The target is a dinitrogenase iron-molybdenum cofactor biosynthesis domain-containing protein from Campylobacterales, or possibly one domain of it.

Target sequence: MIAIPMHTKDATTLCDLYGKAPYFALLDETSGVFSVVENATQGEGPKCAKFLKSLGVDSTIFYHMGEGVYRAFEQHAISVYTAQHRYVSIDEIFINWGRFTQLDSTNFNELLDPGEGQSCQCGCH

Starting design, an 86-residue minibinder: SEYERFLASLPESVRPVFERLYRLARSGATEEEKEEIRRDFEGVDQESLFALMSFFRRRFQHQNKEFAAFLFRAILDRYLELEEAA

Here is the predicted structure of the unmutated complex.
Amino acid sequence: MIAIPMHTKDATTLCDLYGKAPYFALLDETSGVFSVVENATQGEGPKCAKFLKSLGVDSTIFYHMGEGVYRAFEQHAISVYTAQHRYVSIDEIFINWGRFTQLDSTNFNELLDPGEGQSCQCGCH
Amino acid sequence: SEYERFLASLPESVRPVFERLYRLARSGATEEEKEEIRRDFEGVDQESLFALMSFFRRRFQHQNKEFAAFLFRAILDRYLELEEAA
Repeated sequence: MIAIPMHTKDATTLCDLYGKAPYFALLDETSGVFSVVENATQGEGPKCAKFLKSLGVDSTIFYHMGEGVYRAFEQHAISVYTAQHRYVSIDEIFINWGRFTQLDSTNFNELLDPGEGQSCQCGCH
Repeated sequence: SEYERFLASLPESVRPVFERLYRLARSGATEEEKEEIRRDFEGVDQESLFALMSFFRRRFQHQNKEFAAFLFRAILDRYLELEEAA
């Protein structure tokens, strides 16, 4: 089961800021249907890992995620995947599941903030 | 209406497929009707399959999860078949 951060309970696209998401869509990657839950840990990002694990979540996907939130997911054995762009829809996640890059100890620093590359000084700063 | 705008956005050959899906989403589908839907998808392009999934997820997923689960799986299977063929 995949947790997808949502801005509203009726949203169909991934919320930009993981730690601020008031809701999660819980997507069954086999059937493609989802349910919506309130984020009981709203505003306390790292606590969402234990909350989501208790609901049977084993994977999650993000656009922006704090390092503390990522480390909490890693600690609870929840696989973390980066979306390729903003506003990725639940439909895109379902259709393309298995094609998203998974974070690990070697890449998480670069992938948690998918802004401009580390060497880019021109427009990012 | 949203129904009429969405119908008009589809290729002409896909419109009868959408109309059948819309009816069955409300009433439920028998196993025979599910097979007919799978056959209907043989003539549907990837872009239209994605649009159908998006419409029914938004409109019906919470009203009829059993039909939605069938539909999204059937769309995914056909979508991937077309991708492999390309």

All structures and effects on binding described here are computed predictions, not measurements.

What does F50N+R57Q do to the starting design? On the binder's fourth helix, F50 rests against the target's D91, E92 and I95. R57 forms a salt bridge with target D91, hydrogen-bonds to the G32 backbone and lies against F34 and I90.

The pair is predicted to diminish binding greatly, and the starting design remains the running best. The mutant cannot be placed reliably on the target, so its contacts are unknown. Losing a large hydrophobic ring and a charge pair together is a plausible cause, though neither swap can be blamed alone.

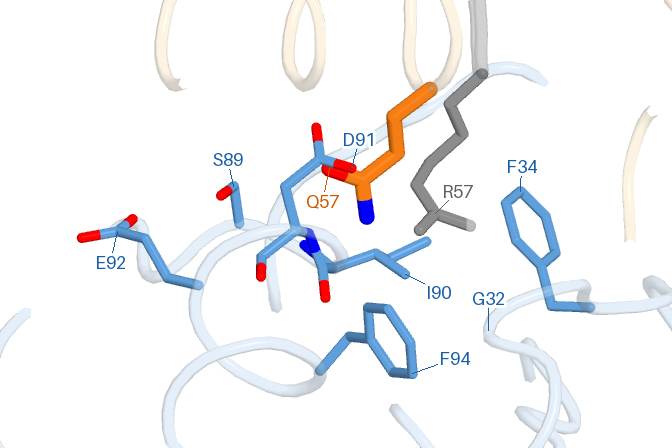
R57Q laid onto the earlier design's pose near target G32, F34 and D91, with the old side chain gray, the new one orange and the target's residues blue. Each close-up shows one of several predicted models, with close polar atoms joined by dashes; a bond that most other predictions lack is treated as absent in the text.

How does R59Q+L76K fare? R59, on the fourth helix, has no lasting contact with the target, while L76, on the fifth, leans on the target's F94 and I95.

This mutant is predicted to boost binding and becomes the running best. K76 still lies against both residues and adds a hydrogen bond to the F94 backbone. Lysine's hydrocarbon stem can stand in for leucine while its amine reaches a carbonyl. Since Q59 stays off the target, K76 is the likelier contributor, but the swaps are not tested separately.

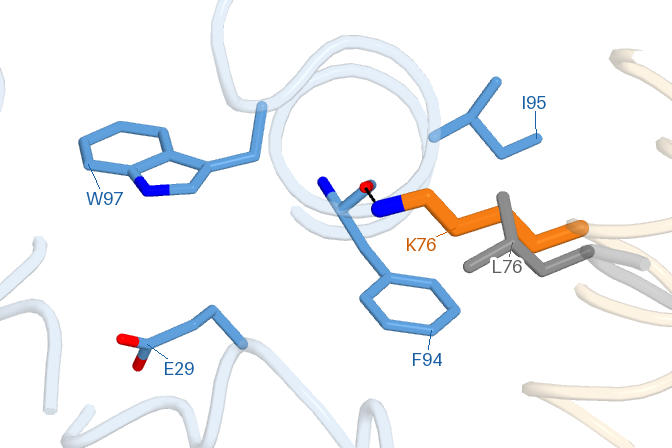
L76K beside target E29, F94, I95 and W97.

What happens with R57F+A68V? R57 meets the target's G32 backbone, F34 and D91, and A68, on the fifth helix, only grazes the target's S31 and V33.

Predicted binding is sharply diminished. F57 touches target G32, F34, I90, D91 and F94, but offers neither the salt bridge nor the hydrogen bond. V68 makes no regular contact, and binder Q61 gains a hydrogen bond to the G32 backbone. Covering the charged D91 with a nonpolar ring may cost more than the extra packing returns, though the valine could also matter.

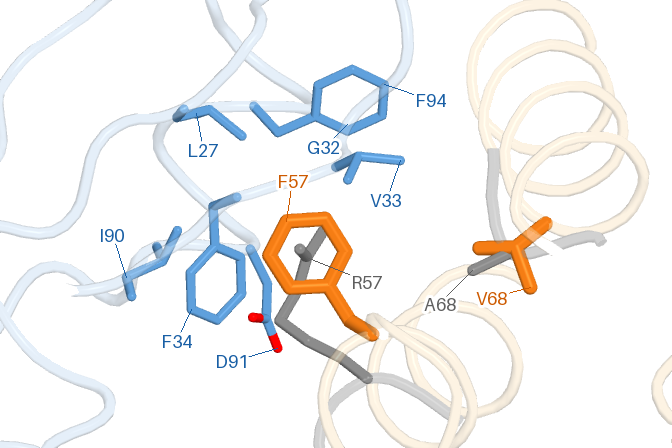
R57F+A68V with target G32, V33, F34, D91 and F94.

Do two tyrosines, F50Y+Q61Y, change the picture? F50 covers target D91, E92 and I95. Q61, farther along the same helix, sits against the target's strand at V33 and F34 and hydrogen-bonds to the F34 backbone.

They are predicted to diminish binding by a wide margin. Y50 hydrogen-bonds to target S89 and keeps D91 and I95, but loses E92. Y61 merely rests on F34, without the backbone bond or the V33 contact. Glutamine's amide probably suits the strand better than a bulky ring, although the two effects cannot be separated.

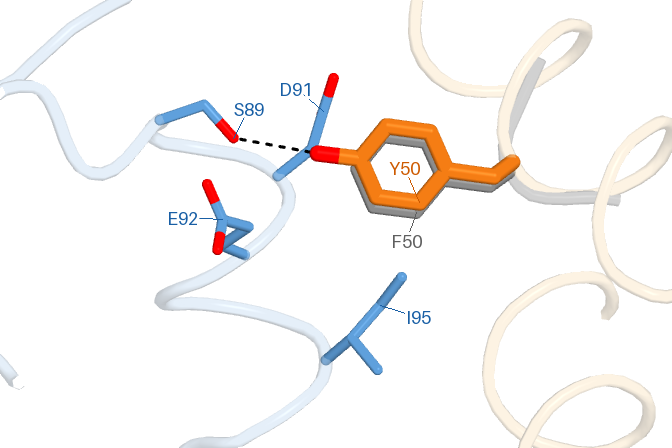
F50Y near target S89, D91, E92 and I95.

Where does K76R+L80K lead? K76 lies along target F94 and I95, bonded to the F94 backbone, and L80, one helical turn on, brushes target I95 and R99.

The mutant is predicted to diminish binding, so K76 and L80 stay. R76 keeps the lysine's contacts and adds a hydrogen bond to the backbone of target E29, binder R73 settles against target T30, and K80 only skims I95. The added contacts do not explain the decline. One possibility is that a positive charge at 80 sits poorly near the target's R99.

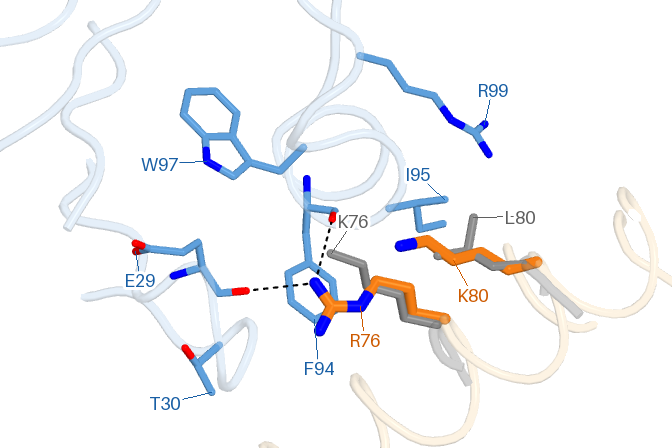
K76R+L80K among target E29, F94, I95 and R99.

What about R73P, a proline within the fifth helix? The arginine it replaces makes only glancing contact with the target's T30, S31 and F94.

The swap is predicted to boost binding, and this mutant, which also carries R59Q+L76K, is the new running best. P73 nestles against target S31 and F94. Proline often disrupts helices, but here its compact, rigid ring seems to fit the surface more closely than a long, flexible arginine.

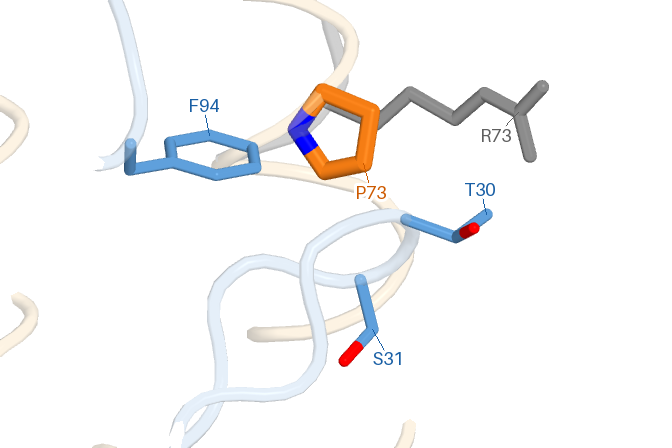
R73P next to target T30, S31 and F94.

How does the design respond to M53Q? M53, on the fourth helix, lies against the target's D91, F94 and I95.

Binding is predicted to diminish, and the methionine is kept. Q53 hydrogen-bonds to D91 but loses touch with F94 and I95. The two side chains are similar in size, so the result suggests that hydrophobic contact is worth more here than another polar link to the aspartate.

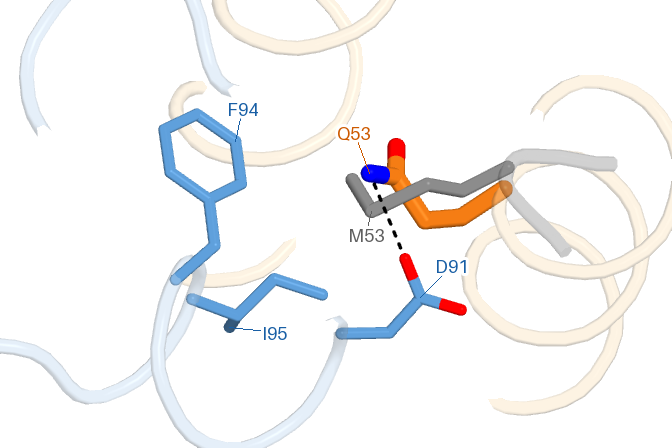
M53Q facing target D91, F94 and I95.

What follows from M53Y+R57K? M53 spans target D91, F94 and I95, while R57 pairs with D91, bonds to the G32 backbone and touches F34 and I90.

Together the swaps are predicted to diminish binding severely. Y53 retains methionine's partners and hydrogen-bonds to the G32 backbone. K57 keeps the salt bridge and the F34 contact but gives up G32 and I90, and binder P73 loses target F94. The larger ring may crowd the interface, or lysine may be unable to link D91 and G32 as arginine does.

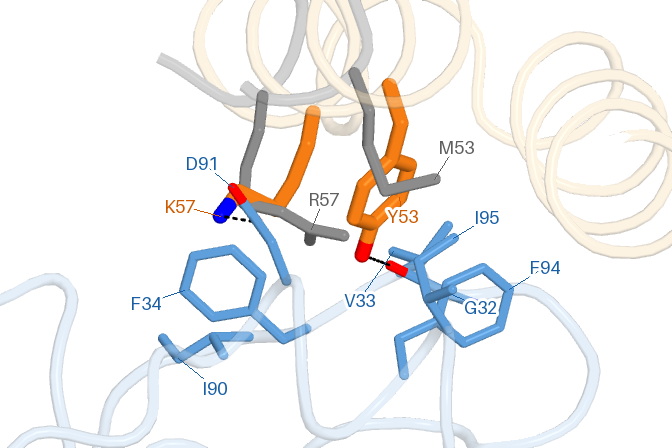
M53Y+R57K with target G32, F34, D91, F94 and I95.

Does L24G+F50M make a difference? L24, on the binder's second helix, does not engage the target, and F50 meets target D91, E92 and I95.

Predicted binding is essentially unchanged, and the running best stands. G24 also stays clear of the target, while M50 touches only I95. This suggests that a nonpolar side chain against I95 is enough at position 50, with the D91 and E92 contacts mattering less.

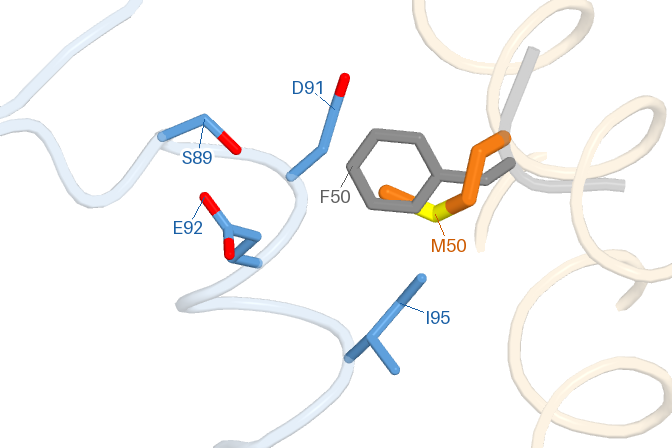
F50M beside target D91, E92 and I95.

What is the effect of A68D+K76P? Both sit on the fifth helix, where A68 lightly touches target S31 and V33, and K76 rests on F94 and I95 with a bond to the F94 backbone.

A steep drop in binding is predicted, and no dependable bound structure emerges. Proline cannot supply lysine's hydrogen bond, and a second proline so near P73 may distort the helix. Aspartate might also be unwelcome beside the target's nonpolar V33.

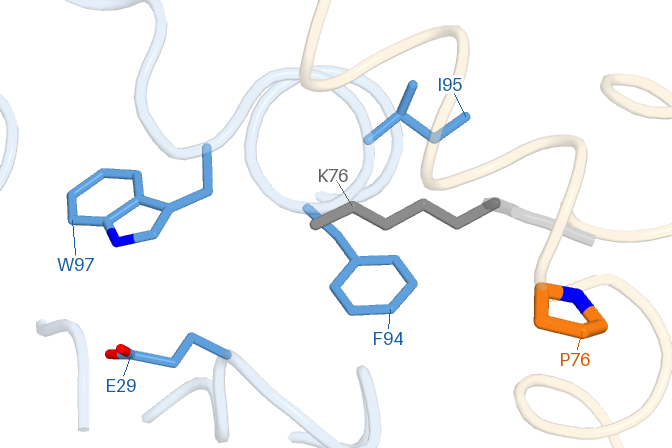
K76P laid onto the earlier design's pose near target F94, I95 and W97.

How does Q46M+L52M compare with the running best? Both positions belong to the fourth helix, and neither residue holds a contact with the target.

The prediction is about level, so the swaps are not carried forward. Neither methionine engages the target. Belonging to a binding helix evidently does not make a residue part of the interface.

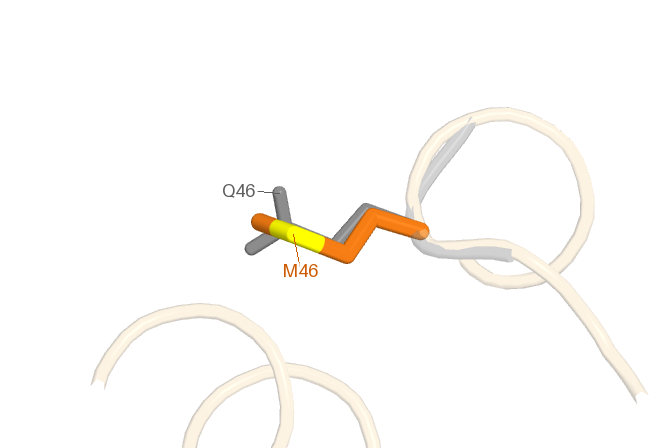
Q46M, with no target residue close enough to be drawn.

What comes of F72W+K76Y? On the fifth helix, F72 fits against the target's G32, V33 and F94, and K76 contacts F94 and I95 while bonding to the F94 backbone.

This mutant is predicted to diminish binding drastically, and its position on the target is too uncertain to assign contacts. Two bulkier side chains around F94 may leave the helix too little room to seat itself, but either could be responsible.

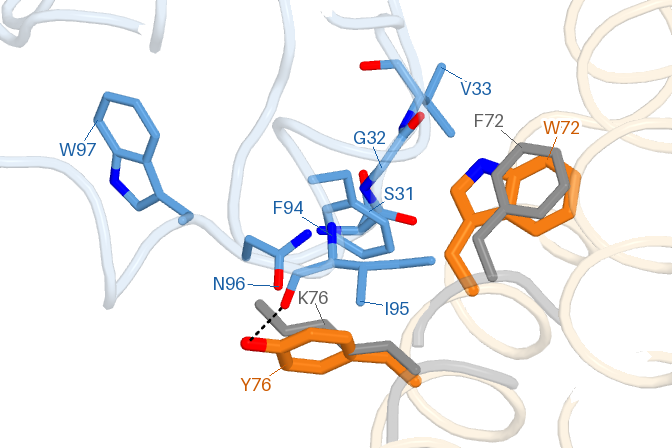
F72W+K76Y near target G32, V33, F94 and I95.

What does R57H do on its own? The arginine links the target's G32 backbone to D91 and lies against F34 and I90.

It leaves predicted binding much as it was, and R57 is retained. H57 hydrogen-bonds to both the G32 backbone and D91 and still touches F34, though the I90 contact goes and binder Q61 loses target V33. A salt bridge therefore seems dispensable if the side chain still makes polar links to both partners, which the phenylalanine and lysine at this position do not.

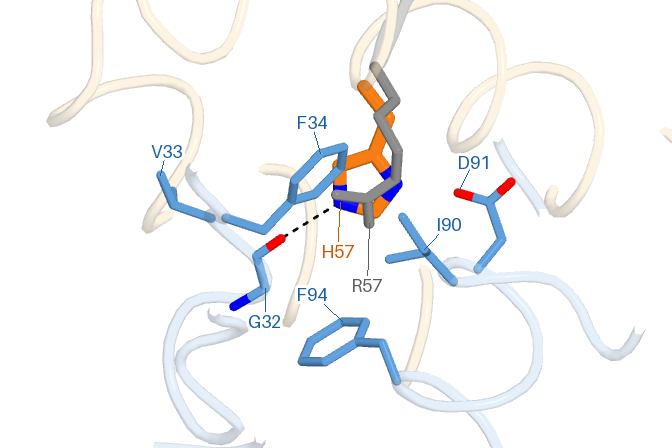
R57H with target G32, F34, I90 and D91.

Does E32G shift anything? This glutamate is on the binder's third helix and has no regular partner on the target.

Binding is predicted to hold steady, and the swap is set aside. The binder's new glycine makes no contact either, which probably explains the indifference. Glycine tends to weaken helices, a cost that a binding prediction may not reveal.

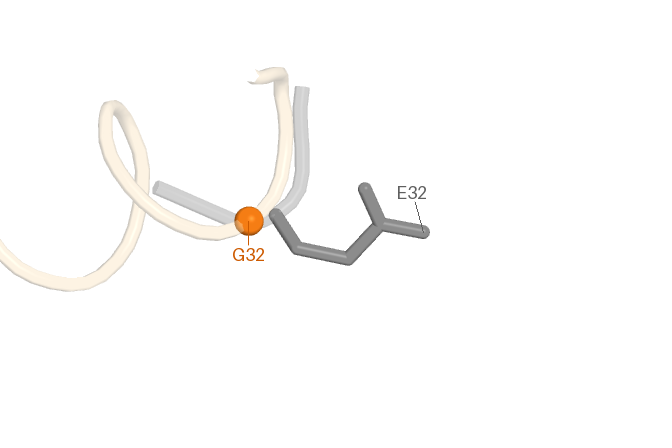
E32G on the binder, with no target residue near enough to be drawn.

How does K65F+L80F turn out? On the fifth helix, K65 lies against target V33, and L80 just reaches target I95 and R99.

The two phenylalanines are predicted to diminish binding and are not kept. F65 still meets V33, and F80 makes fuller contact with I95 and R99, so the contacts offer no clear explanation. More hydrophobic bulk is not automatically an advantage.

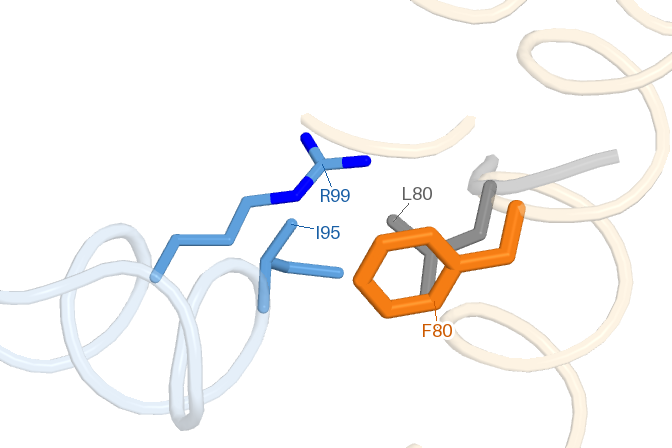
L80F beside target I95 and R99.

What does the charge reversal D77K bring? D77 is next to K76 on the fifth helix but has no persistent contact with the target.

No appreciable change in binding is predicted, so D77 stays. K77 finds no partner on the target either, suggesting that charge matters little at this spot.

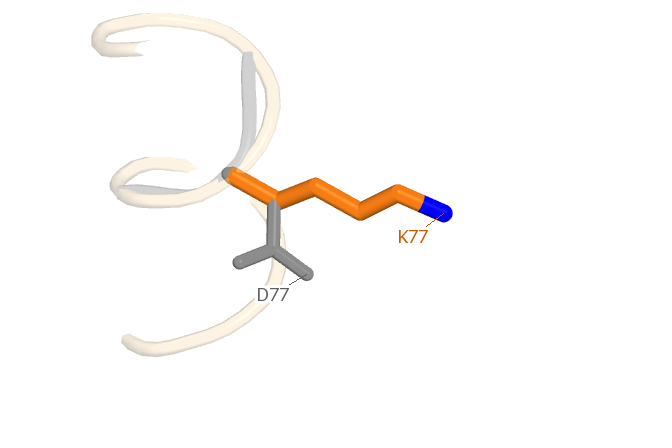
D77K, with no target residue within drawing range.

And L7R? L7 is on the binder's first helix and does not engage the target.

Predicted binding is again about the same, and the running best is unchanged. R7 remains out of contact, the likely reason that such a large chemical change goes unnoticed at the interface.

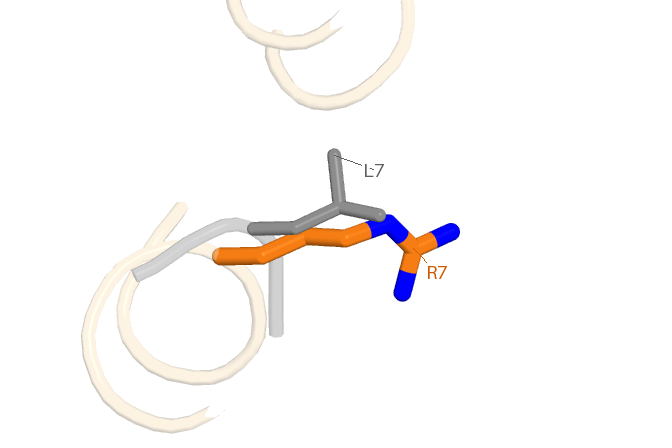
L7R, shown without target residues because none is close enough.

What does S54V accomplish? S54 sits between M53 and R57 on the fourth helix and brushes the target's D91.

The swap is predicted to be roughly neutral, and the serine is kept. V54 rests more fully against D91, but a nonpolar side chain probably gains little from touching a charged one.

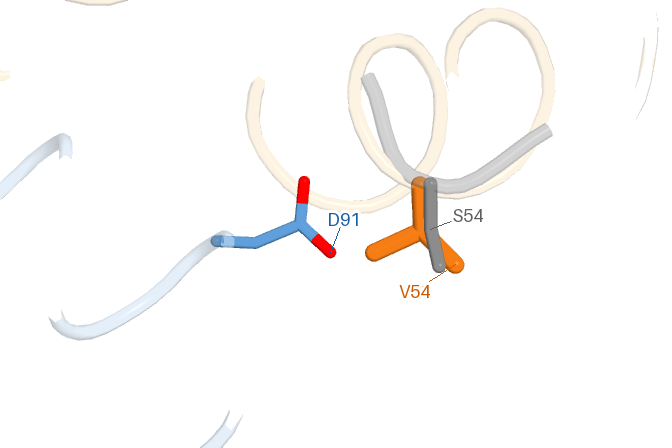
S54V next to target D91.

The best design overall carries R59Q+R73P+L76K. It is predicted to boost binding greatly over the starting design, and its interface is modelled with confidence.

Final design: SEYERFLASLPESVRPVFERLYRLARSGATEEEKEEIRRDFEGVDQESLFALMSFFRRQFQHQNKEFAAFLFPAIKDRYLELEEAA

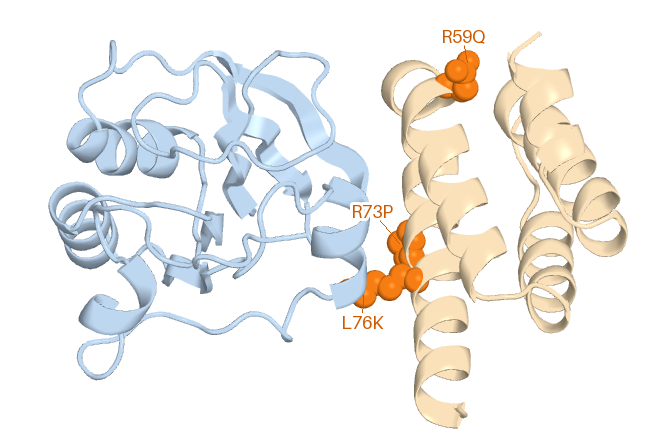
The whole final complex, with the target pale blue, the binder pale orange and the side chains that differ from the start as orange spheres.

The predictions favor a binder that covers the target's hydrophobic F94 and I95 and the neighbouring V33 and F34, while supplying polar partners for D91 and the nearby backbone. On the binder's fourth helix, that means phenylalanine or methionine at 50, methionine at 53, arginine or histidine at 57 to link target G32 and D91, and glutamine at 61 for the F34 backbone. On the fifth, they favor F72 and a compact P73 against target F94, with K76 reaching its backbone. Binder K65 on target V33, Y79 on I95 and the salt bridge from E83 to R99 complete the interface, though none is tested alone.

The predictions argue against trading the hydrophobic contact at 53 for a polar one. Less certainly, because these swaps come in pairs, they disfavor side chains at 57 that cannot bond to both partners, a small polar residue at 50, proline at 76, and new aromatic bulk along the interface. Swaps confined to positions that do not touch the target leave predicted binding about where it is.